A nanobody against a Type ISP restriction-modification enzyme

The starting design is a 121-residue nanobody (VHH) that sets its CDR loops and part of its framework against a largely helical surface. Its target is the LLaBIII C-terminal specificity domain-containing protein, a Type ISP restriction-modification enzyme from Actinomycetes, and the sequence used may be a single domain of it.

Target sequence: MLATYRAALGDDITTDDVFYYVYGLLHSPGYRTRFAADLRKMLPRIPTAATRDDFDAFTHAGRTLSDLHRGYETATPYPLEESWTGTLDGNDREALRVNKMRFKSKTDHSALIYNTHLSLTGIPDAAHRYRLGARSALEWIIDRYQVKTDSRGSGIINDPNTWCDEQLNARYIVDLIKRVVTVSVTTMEIVDGLPSN

Starting nanobody: QVQLVETGGGSVQAGDSLTLSCAASERISSFLAMGWYRQVPGKEREPVAALDIIFGGTNYADSVEGRFTISRDNAKNTMYLRMSSLKPEDTAVYYCAALDILSAPDGDYYWGQGTQVTVSS

Structure prediction before any mutation:
């Protein structure tokens, strides 16, 4: 397998290069359609790039995407606007607690209602294009960071605010949302710039 | 070399549930895809369920959709197939399979040894 890439595209290609080439290619919209169809038949195929330039473009994108996705909790927060109700200004630790977040409406995902005090607005459409299975990355965060009661009545509650308390960071979830928006937008910028194959 | 070991097979009655496990010798997060296949004697091995490790999507054969659920536990390096509402037609040897990113260009899957599932009417 590595020998095939070296024979076709250059002897200096490493196993890491092939790893990142595949990772980048899988983000290509055209290839995702082929891969999904092949996966439904259980016969996925990864073509060797036609040129070294295309291989290098996918490898570079794949490396950048991998770094971005592994480091999402430290990504630069996207500059969403915080819309506070009443006289609150984000300094109140209790005003930052989450229960169940939701988008403004079924048709307006530009604003996230964080809680009864805070909405995060200015979410770009591109943020919703980065999808992991049936949901966007942001939708996965919304589902993960909600208060859940154990249906067995054990008295144990899944409460993401406990994590914020343990981290001594009342803004952890708000900032994470902003980081995930950055990751989602940046992912789509990289993907939109991939070679057409 | 990647090793896959299936467990959880057995004999059950129609309508029962059964969960298969596939333990991997390497981290599941290093695979591109994993899945379950099954084989009835005299027939070709057929796909049952697949999991896209990179993007999290799942796919099911039409004959099992709504009854079977594929899942994973990365901490245990284990993939599962939760089978409910079992039918005599589900009787087969079940194989887990994994596709490594570096093996994906050749289409070479790693295969387990298989586990027998028998569903009596």
């Amino acid at each position: 397998m590595l020998a095939t890439y070296r024979a076709a595209l250059g002897d200096d290609i490493t196993t890491d290069d092939v790893f990142y080439y595949v990772y980048g290619l899988l983000h290509s919209p055209g290839y995702r359609t082929r891969f999904a169809a092949d996966l439904r038949k259980m016969l996925p195929r990864i073509p060797t790039a036609a040129t070294r330039d295309d291989f290098d473009a996918f490898t570079h994108a794949g490396r950048t995407l991998s770094d971005l996705h592994r480091g999402y909790e430290t990504a630069t927060p996207y500059p969403l606007e915080e819309s506070w109700t009443g006289t609150l200004d984000g300094n109140d630790r209790e005003a930052l607690r989450v229960n169940k977040m939701r988008f403004k409406s079924k048709t307006d995902h530009s604003a996230l209602i964080y809680n009864t005090h805070l909405s995060l607005t200015g979410i770009p459409d591109a943020a919703h294009r980065y999808r992991l299975g049936a949901r966007s990355a942001l939708e996965w965060i919304i589902d993960r960071y909600q208060v859940k009661t154990d249906s067995r009545g054990s008295g144990i509650i899944n409460d993401p605010n406990t994590w914020c308390d343990e981290q001594l960071n009342a803004r952890y979830i708000v900032d994470l949302i902003k980081r995930v928006v950055t990751v989602s937008v940046t992912t789509m910028e990289i993907v939109d710039g991939l070679p057409s194959n | 070399q990647v090793q896959l070991v299936e467990t959880g097979g057995g004999s059950v009655q129609a309508g029962d549930s059964l969960t298969l496990s596939c333990a991997a010798s390497e981290r599941i997060s290093s695979f591109l895809a994993m899945g379950w296949y099954r084989q009835v004697p005299g027939k070709e091995r057929e796909p049952v369920a697949a999991l896209d490790i990179i993007f999290g999507g799942t796919n099911y054969a039409d004959s099992v959709e709504g009854r079977f659920t594929i899942s994973r536990d990365n901490a245990k390096n284990t993939m599962y197939l939760r089978m409910s509402s079992l039918k005599p037609e589900d009787t087969a040897v079940y194989y887990c399979a994994a596709l490594d990113i570096l093996s994906a260009p050749d289409g070479d899957y790693y295969w387990g040894q298989g586990t027998q599932v028998t569903v009596s009417s």

Numbering runs sequentially along each chain rather than by an antibody scheme. Every structure and every effect on binding described here comes from calculation, not experiment.

In CDR1, binder L32 rests against target L26, F35 and I46. CDR2 places A50 on target L39, I54 on target Y23 and N59 on target R40, while F55 covers target L26, H27 and R32 and forms a backbone-to-backbone hydrogen bond with target G133. In CDR3, L99 meets target P44, I101 meets target F19 and V22, and L102, P105 and D106 gather around target M1. Framework Y37 and CDR3 Y109 both lie against target M42 and hydrogen-bond to its backbone. This design is the first lead, and each round swaps binder residues in the current lead and is compared with it.

Round 1. S103I/Y109I changes two CDR3 residues: S103 grazes target M1, and Y109 contacts target M42 and P44 while hydrogen-bonding to the M42 backbone. Predicted affinity is lower, and the starting design remains the lead. The variant cannot be placed reliably on the target. Isoleucine has neither the ring nor the hydroxyl of tyrosine, a plausible cause, though S103I may contribute.

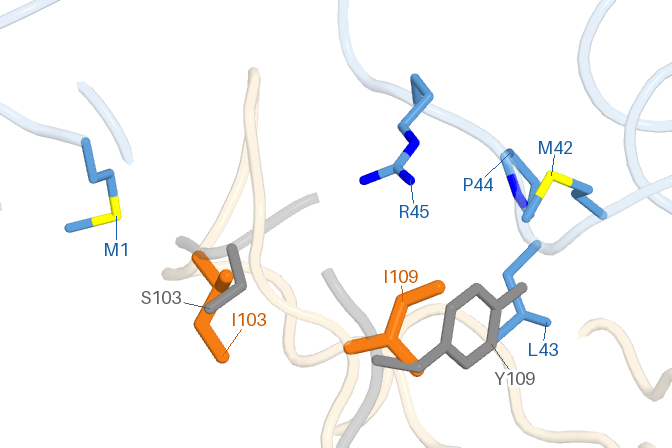
Y109I and S103I near target M1, M42 and P44, with old side chains in gray, new ones in orange and target residues in blue. Dashes in these pictures mark polar contacts in a single prediction; the text follows the consensus of the predictions, so the two can differ.

Round 2. D52E/F55L alters CDR2, where D52 only brushes target F35 and L39, and F55 lies across target L26, H27 and R32. Computed binding goes up, and both swaps are carried forward. E52 forms a salt bridge with target R32, probably because an extra methylene brings its carboxylate within reach. L55 keeps target H27, R32 and the backbone bond to G133, while binder I54 picks up the L26 contact that position 55 gives up. The salt bridge is an attractive explanation, but the smaller residue at 55 may matter too.

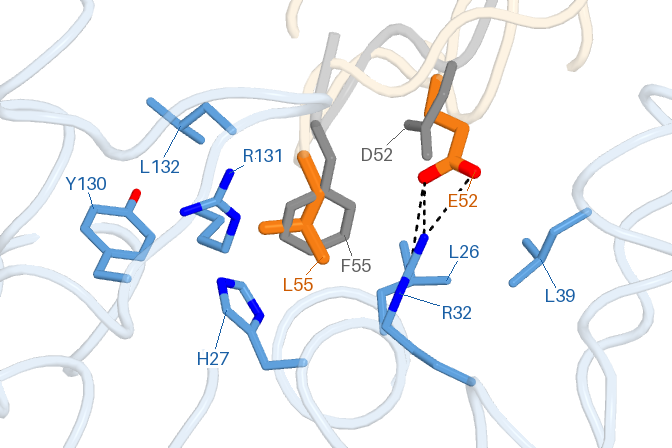
F55L and D52E with target L26, H27, R32 and L39.

Round 3. L55I/L102F replaces two leucines. L55 sits against target H27 and R32, and L102, in the current lead, against target T15 and V18. The pair is strongly disfavored by the calculation and is dropped. No dependable binding mode emerges. Isoleucine branches right beside the backbone that bonds to target G133, and phenylalanine adds a rigid ring at 102, so either could be a poor fit.

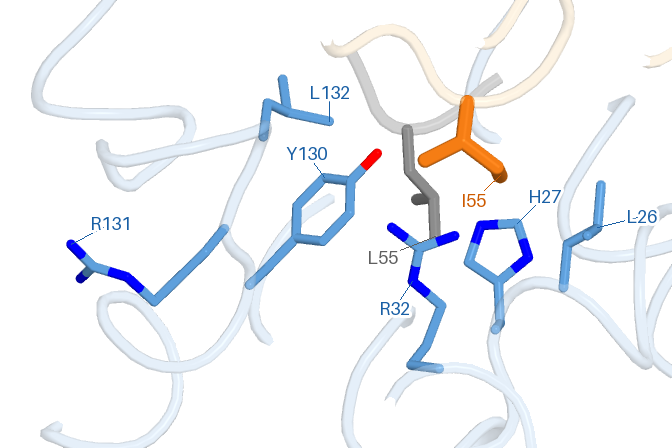
L55I beside target L26, H27 and R32.

Round 4. E52Q/N59R acts on the CDR2 residues that face the target's arginines, E52 bridging to R32 and N59 leaning on R40. Predicted affinity decreases sharply, so the lead is unchanged. The model finds no convincing placement. Glutamine removes a negative charge and arginine adds a positive one, both of which would be expected to suit this basic patch poorly.

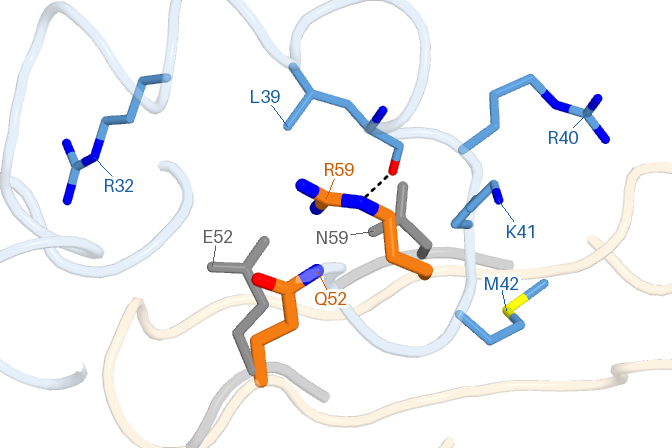
N59R and E52Q near target R32, R40 and K41.

Round 5. G56N/L102K swaps a CDR2 glycine that skims target G133 and the CDR3 leucine that contacts target T15 and V18. Predicted affinity is about the same, and the current lead is kept. N56 reaches target L132, K102 retains T15 but not V18, and binder L32 gains target V22. Small gains and losses may cancel. Lysine's hydrocarbon stem can perhaps stand in for part of a leucine.

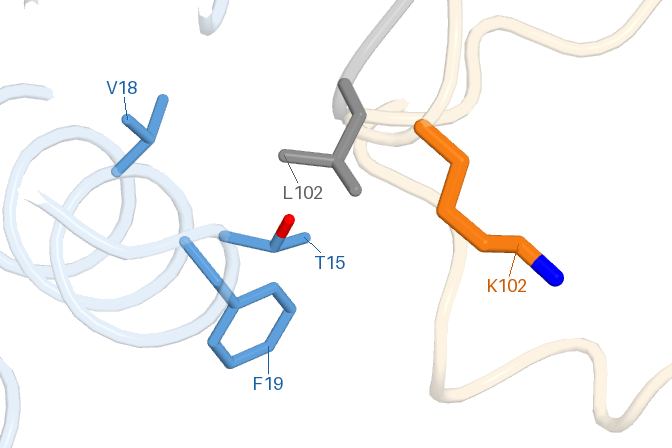
L102K with target T15, V18 and F19.

Round 6. E52M/G56N combines a change at E52, the salt-bridge partner of target R32, with the same swap of the glycine beside target G133. The predicted effect is negative, and neither swap is kept. M52 settles against target L26 and F35, binder L55 also reaches L26, and N56 makes only glancing contact with target L132, G133 and W140. Since G56N was part of a neutral pair in round 5, suspicion falls on position 52, where hydrophobic contact seems not to repay the lost salt bridge.

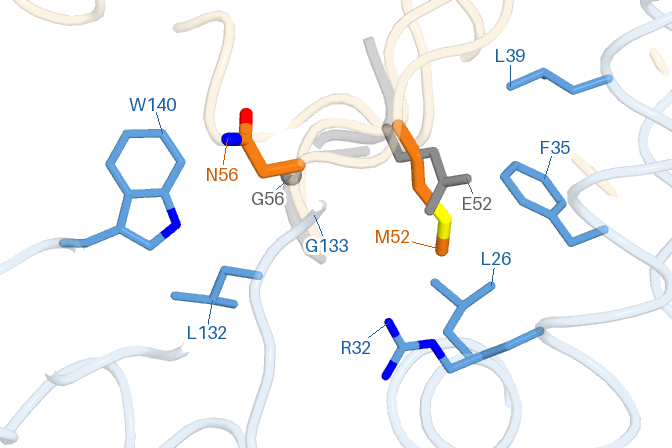
E52M and G56N among target L26, R32, F35, L132 and G133.

Round 7. L55D/A104G changes the leucine against target H27 and R32, along with a CDR3 alanine that lightly touches target P44 and I46. Computed binding goes down steeply, and the lead stands. The variant's position on the target is unresolved. Although aspartate might seem a match for target R32, it removes the nonpolar surface that covers this spot. Glycine at 104 may also loosen CDR3.

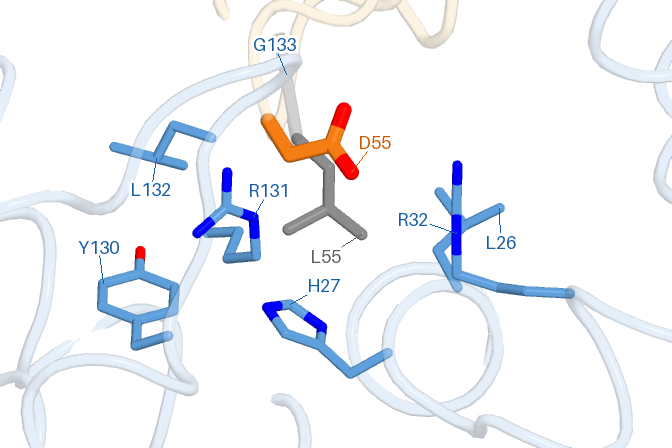
L55D, with the variant laid onto the earlier design's pose, near target H27, R32 and G133.

Round 8. E52D/P105G shortens the acid that pairs with target R32 and replaces a CDR3 proline resting on target Y5. Predicted affinity is much lower, and the variant is set aside. It yields no trustworthy complex. Aspartate keeps the charge but probably lacks the reach, as it formed no salt bridge in the starting design. That design did dock with D52, however, so the flexibility of glycine at 105, or the pairing of D52 with L55, may share the blame.

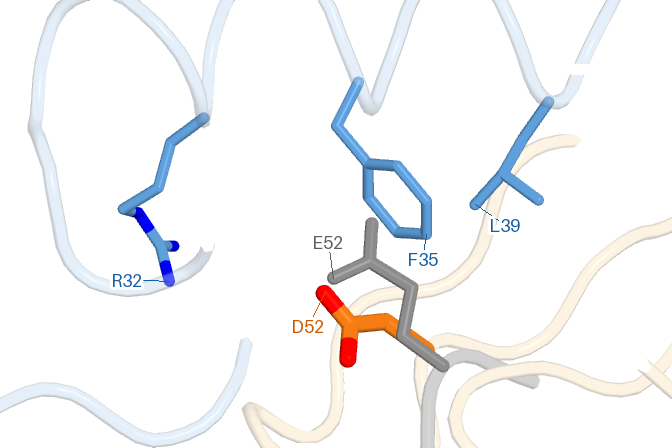
E52D with target R32, F35 and L39.

Round 9. L55S/P105S puts serine in place of both L55, which contacts target H27 and R32, and P105, which contacts target Y5. The predicted effect is strongly negative, leaving the lead as it is. No well-defined arrangement is found. Both swaps trade nonpolar contact for a small polar group, and losing proline also frees the backbone, so the cost cannot be assigned to one site.

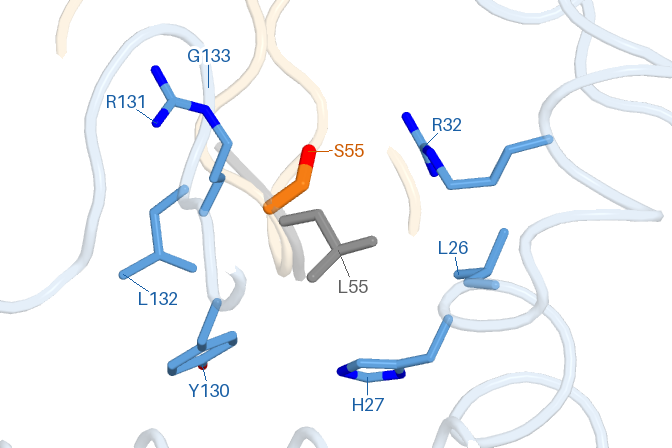
L55S, with the variant laid onto the earlier design's pose, beside target H27, R32 and G133.

Round 10. L55T/A97L again changes the leucine on target H27 and R32, together with A97, at the base of CDR3 and just within reach of target M42. Predicted affinity decreases, and the lead holds. T55 keeps the backbone bond to target G133 but loses the side-chain contacts. L97 presses on target M42 while binder Y37 loses its packing there, so one contact merely replaces another. The backbone bond alone may be insufficient at 55 without a larger nonpolar side chain.

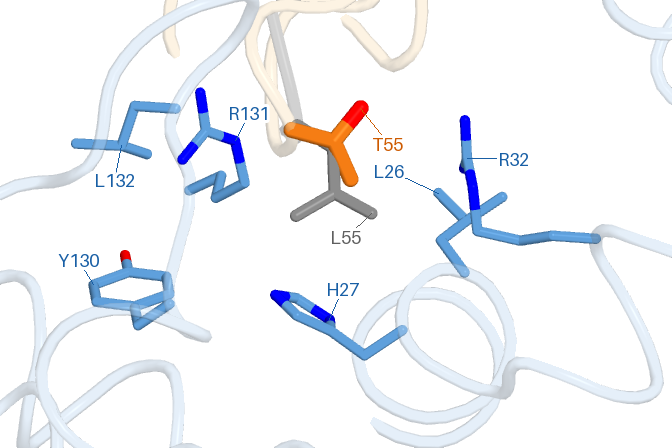
L55T near target L26, H27 and R32.

Round 11. L32W/N59Q enlarges CDR1 L32, which touches target L26, and CDR2 N59, which touches target R40. The calculation disfavors the pair, and it is not adopted. W32 spreads over target L26, Y31, P44, R45 and I46, and binder Y37 and Y109 gain hydrogen bonds to the backbone of target L43. However, Q59 leaves target R40 for A36 and L39, and binder L99 loses target P44. The larger side chains may disturb the existing fit, though the contacts do not clearly explain the decline.

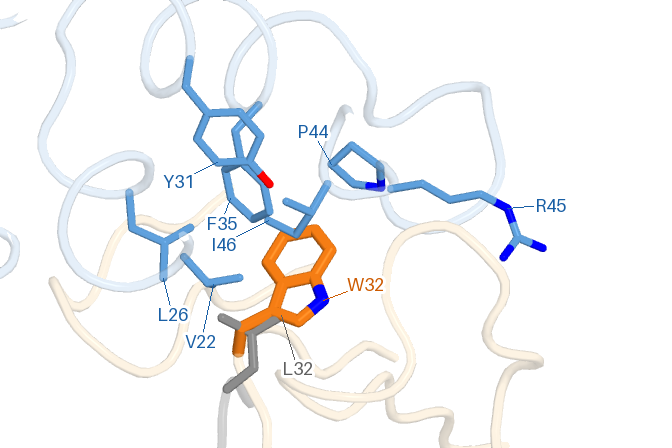
L32W among target L26, Y31, P44, R45 and I46.

Round 12. A33V/D108P changes one residue in CDR1 and one in CDR3, neither in steady contact with the target. Predicted affinity is much higher, and this variant becomes the current lead. V33 nestles against target L39 and M42, binder L32 gains L39, and binder E52 now also contacts target R40 and forms a salt bridge with it. Valine plausibly fills a hydrophobic gap that alanine left open. P108 still makes no steady contact, but it could help by stiffening CDR3 or removing a charge, so the credit belongs to the pair.

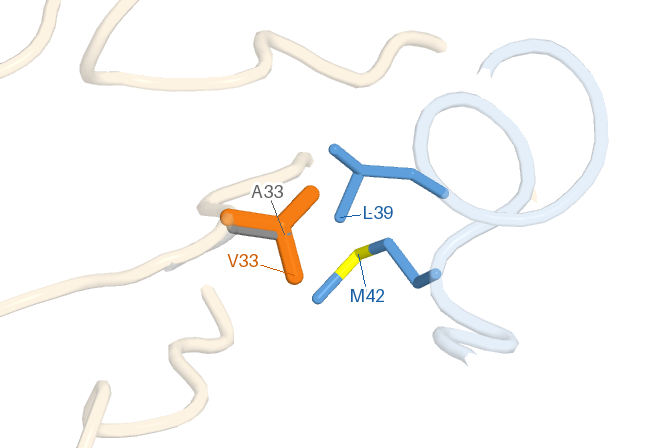
A33V with target L39 and M42.

Round 13. L102W/P105V alters CDR3, where L102 now lies against target T15, V18 and F19 and P105 grazes target P44. Computed binding goes down by a wide margin, so the round 12 design stays. The nanobody shifts on the target: W102 contacts target M1, T15 and V18, and V105 contacts target M1 and Y5. Binder V33 and E52 gain target F35 and binder A50 gains L39, but V33 loses target M42 and binder L32 loses target L39 and P44. Added bulk in CDR3 may lever CDR1 out of its seat.

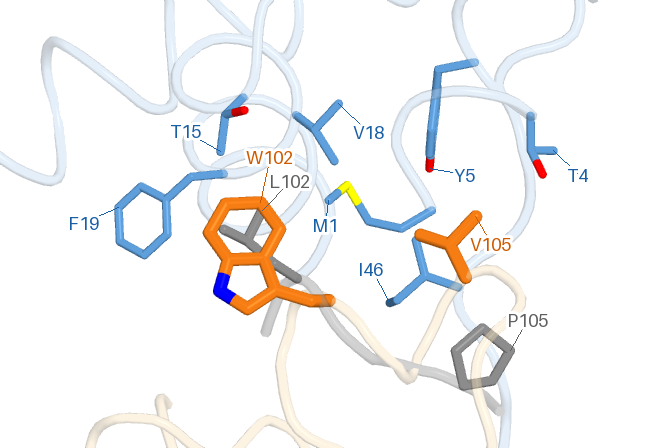
L102W and P105V near target M1, Y5, T15, V18 and F19.

Round 14. G57S/I101R swaps a CDR2 glycine at the fringe of target R40 and G133 and a CDR3 isoleucine lying on target F19 and V22. Predicted affinity is far lower, and both swaps are discarded. The calculation settles on no credible docking. A long, charged arginine is probably ill suited to this hydrophobic helix face, although serine at 57 could also strain CDR2.

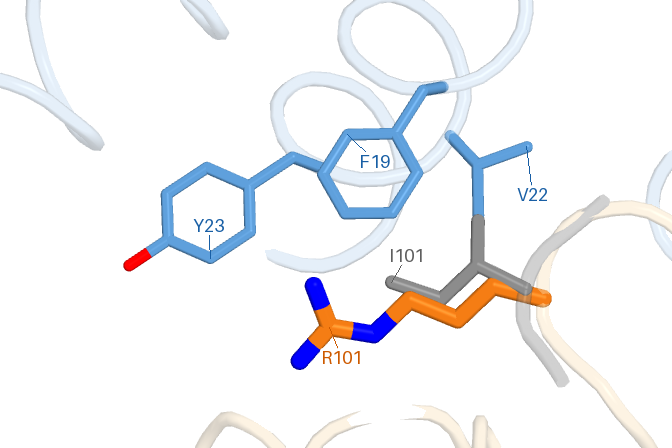
I101R with target F19, V22 and Y23.

Round 15. I54S/N59T changes CDR2 at I54, which spans target Y23 and L26, and at N59, which meets target R40. The predicted effect is large and negative, and the lead is retained. S54 keeps target Y23 but loses L26, T59 still touches R40, and binder L102 slips off target T15. Lost hydrophobic cover at 54 is the likelier cause, though it is not tested alone.

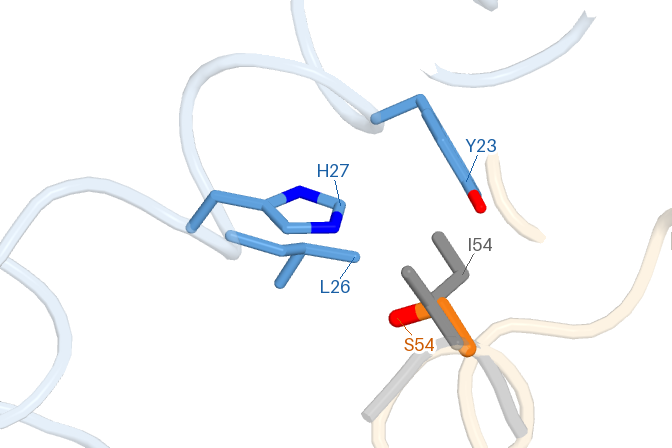
I54S beside target Y23, L26 and H27.

The best design overall is the one from round 12, carrying A33V/D52E/F55L/D108P. Its predicted affinity is much higher than that of the start, and its interface is modelled with confidence.

Final nanobody: QVQLVETGGGSVQAGDSLTLSCAASERISSFLVMGWYRQVPGKEREPVAALEIILGGTNYADSVEGRFTISRDNAKNTMYLRMSSLKPEDTAVYYCAALDILSAPDGPYYWGQGTQVTVSS

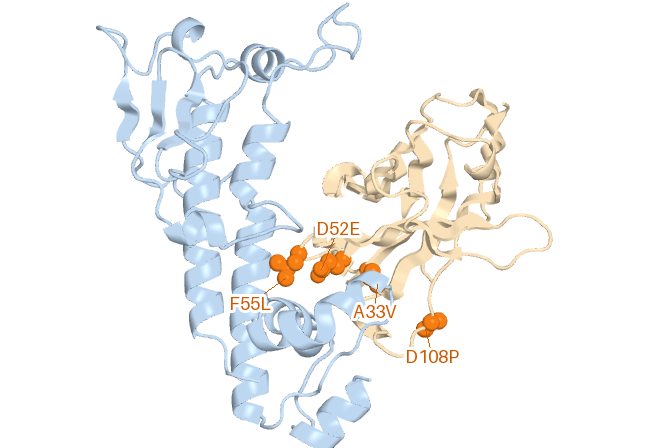
The whole final complex, with the target in pale blue, the binder in pale orange and the side chains that differ from the start as orange spheres.

The predictions favor a binder that covers this target's hydrophobic surface with medium-sized aliphatic side chains. Binder L32 and V33 together cover target L26, L39, M42 and P44, I54 spans target Y23 and L26, and I101 and L102 follow the helix bearing target T15, V18, F19 and V22. Position 55 does best in these rounds with leucine, lying on target H27 and R32 while its backbone bonds to G133. The key charge appears to be glutamate at 52, long enough to bridge to both target R32 and R40, with N59 alongside R40. Binder Y37, A50 and Y109 surround target M42, with Y109 also bonding to its backbone, and L99 rests on target P44. Proline at 108 accompanies the large predicted gain without a steady contact of its own.

Because every round changes two residues, the cautions are inferences. The predictions argue against shortening or neutralizing E52, adding positive charge near the target's arginines or at 101, putting small polar residues at 54 or 55, placing large aromatics at 32 or 102, and giving up Y109 or P105.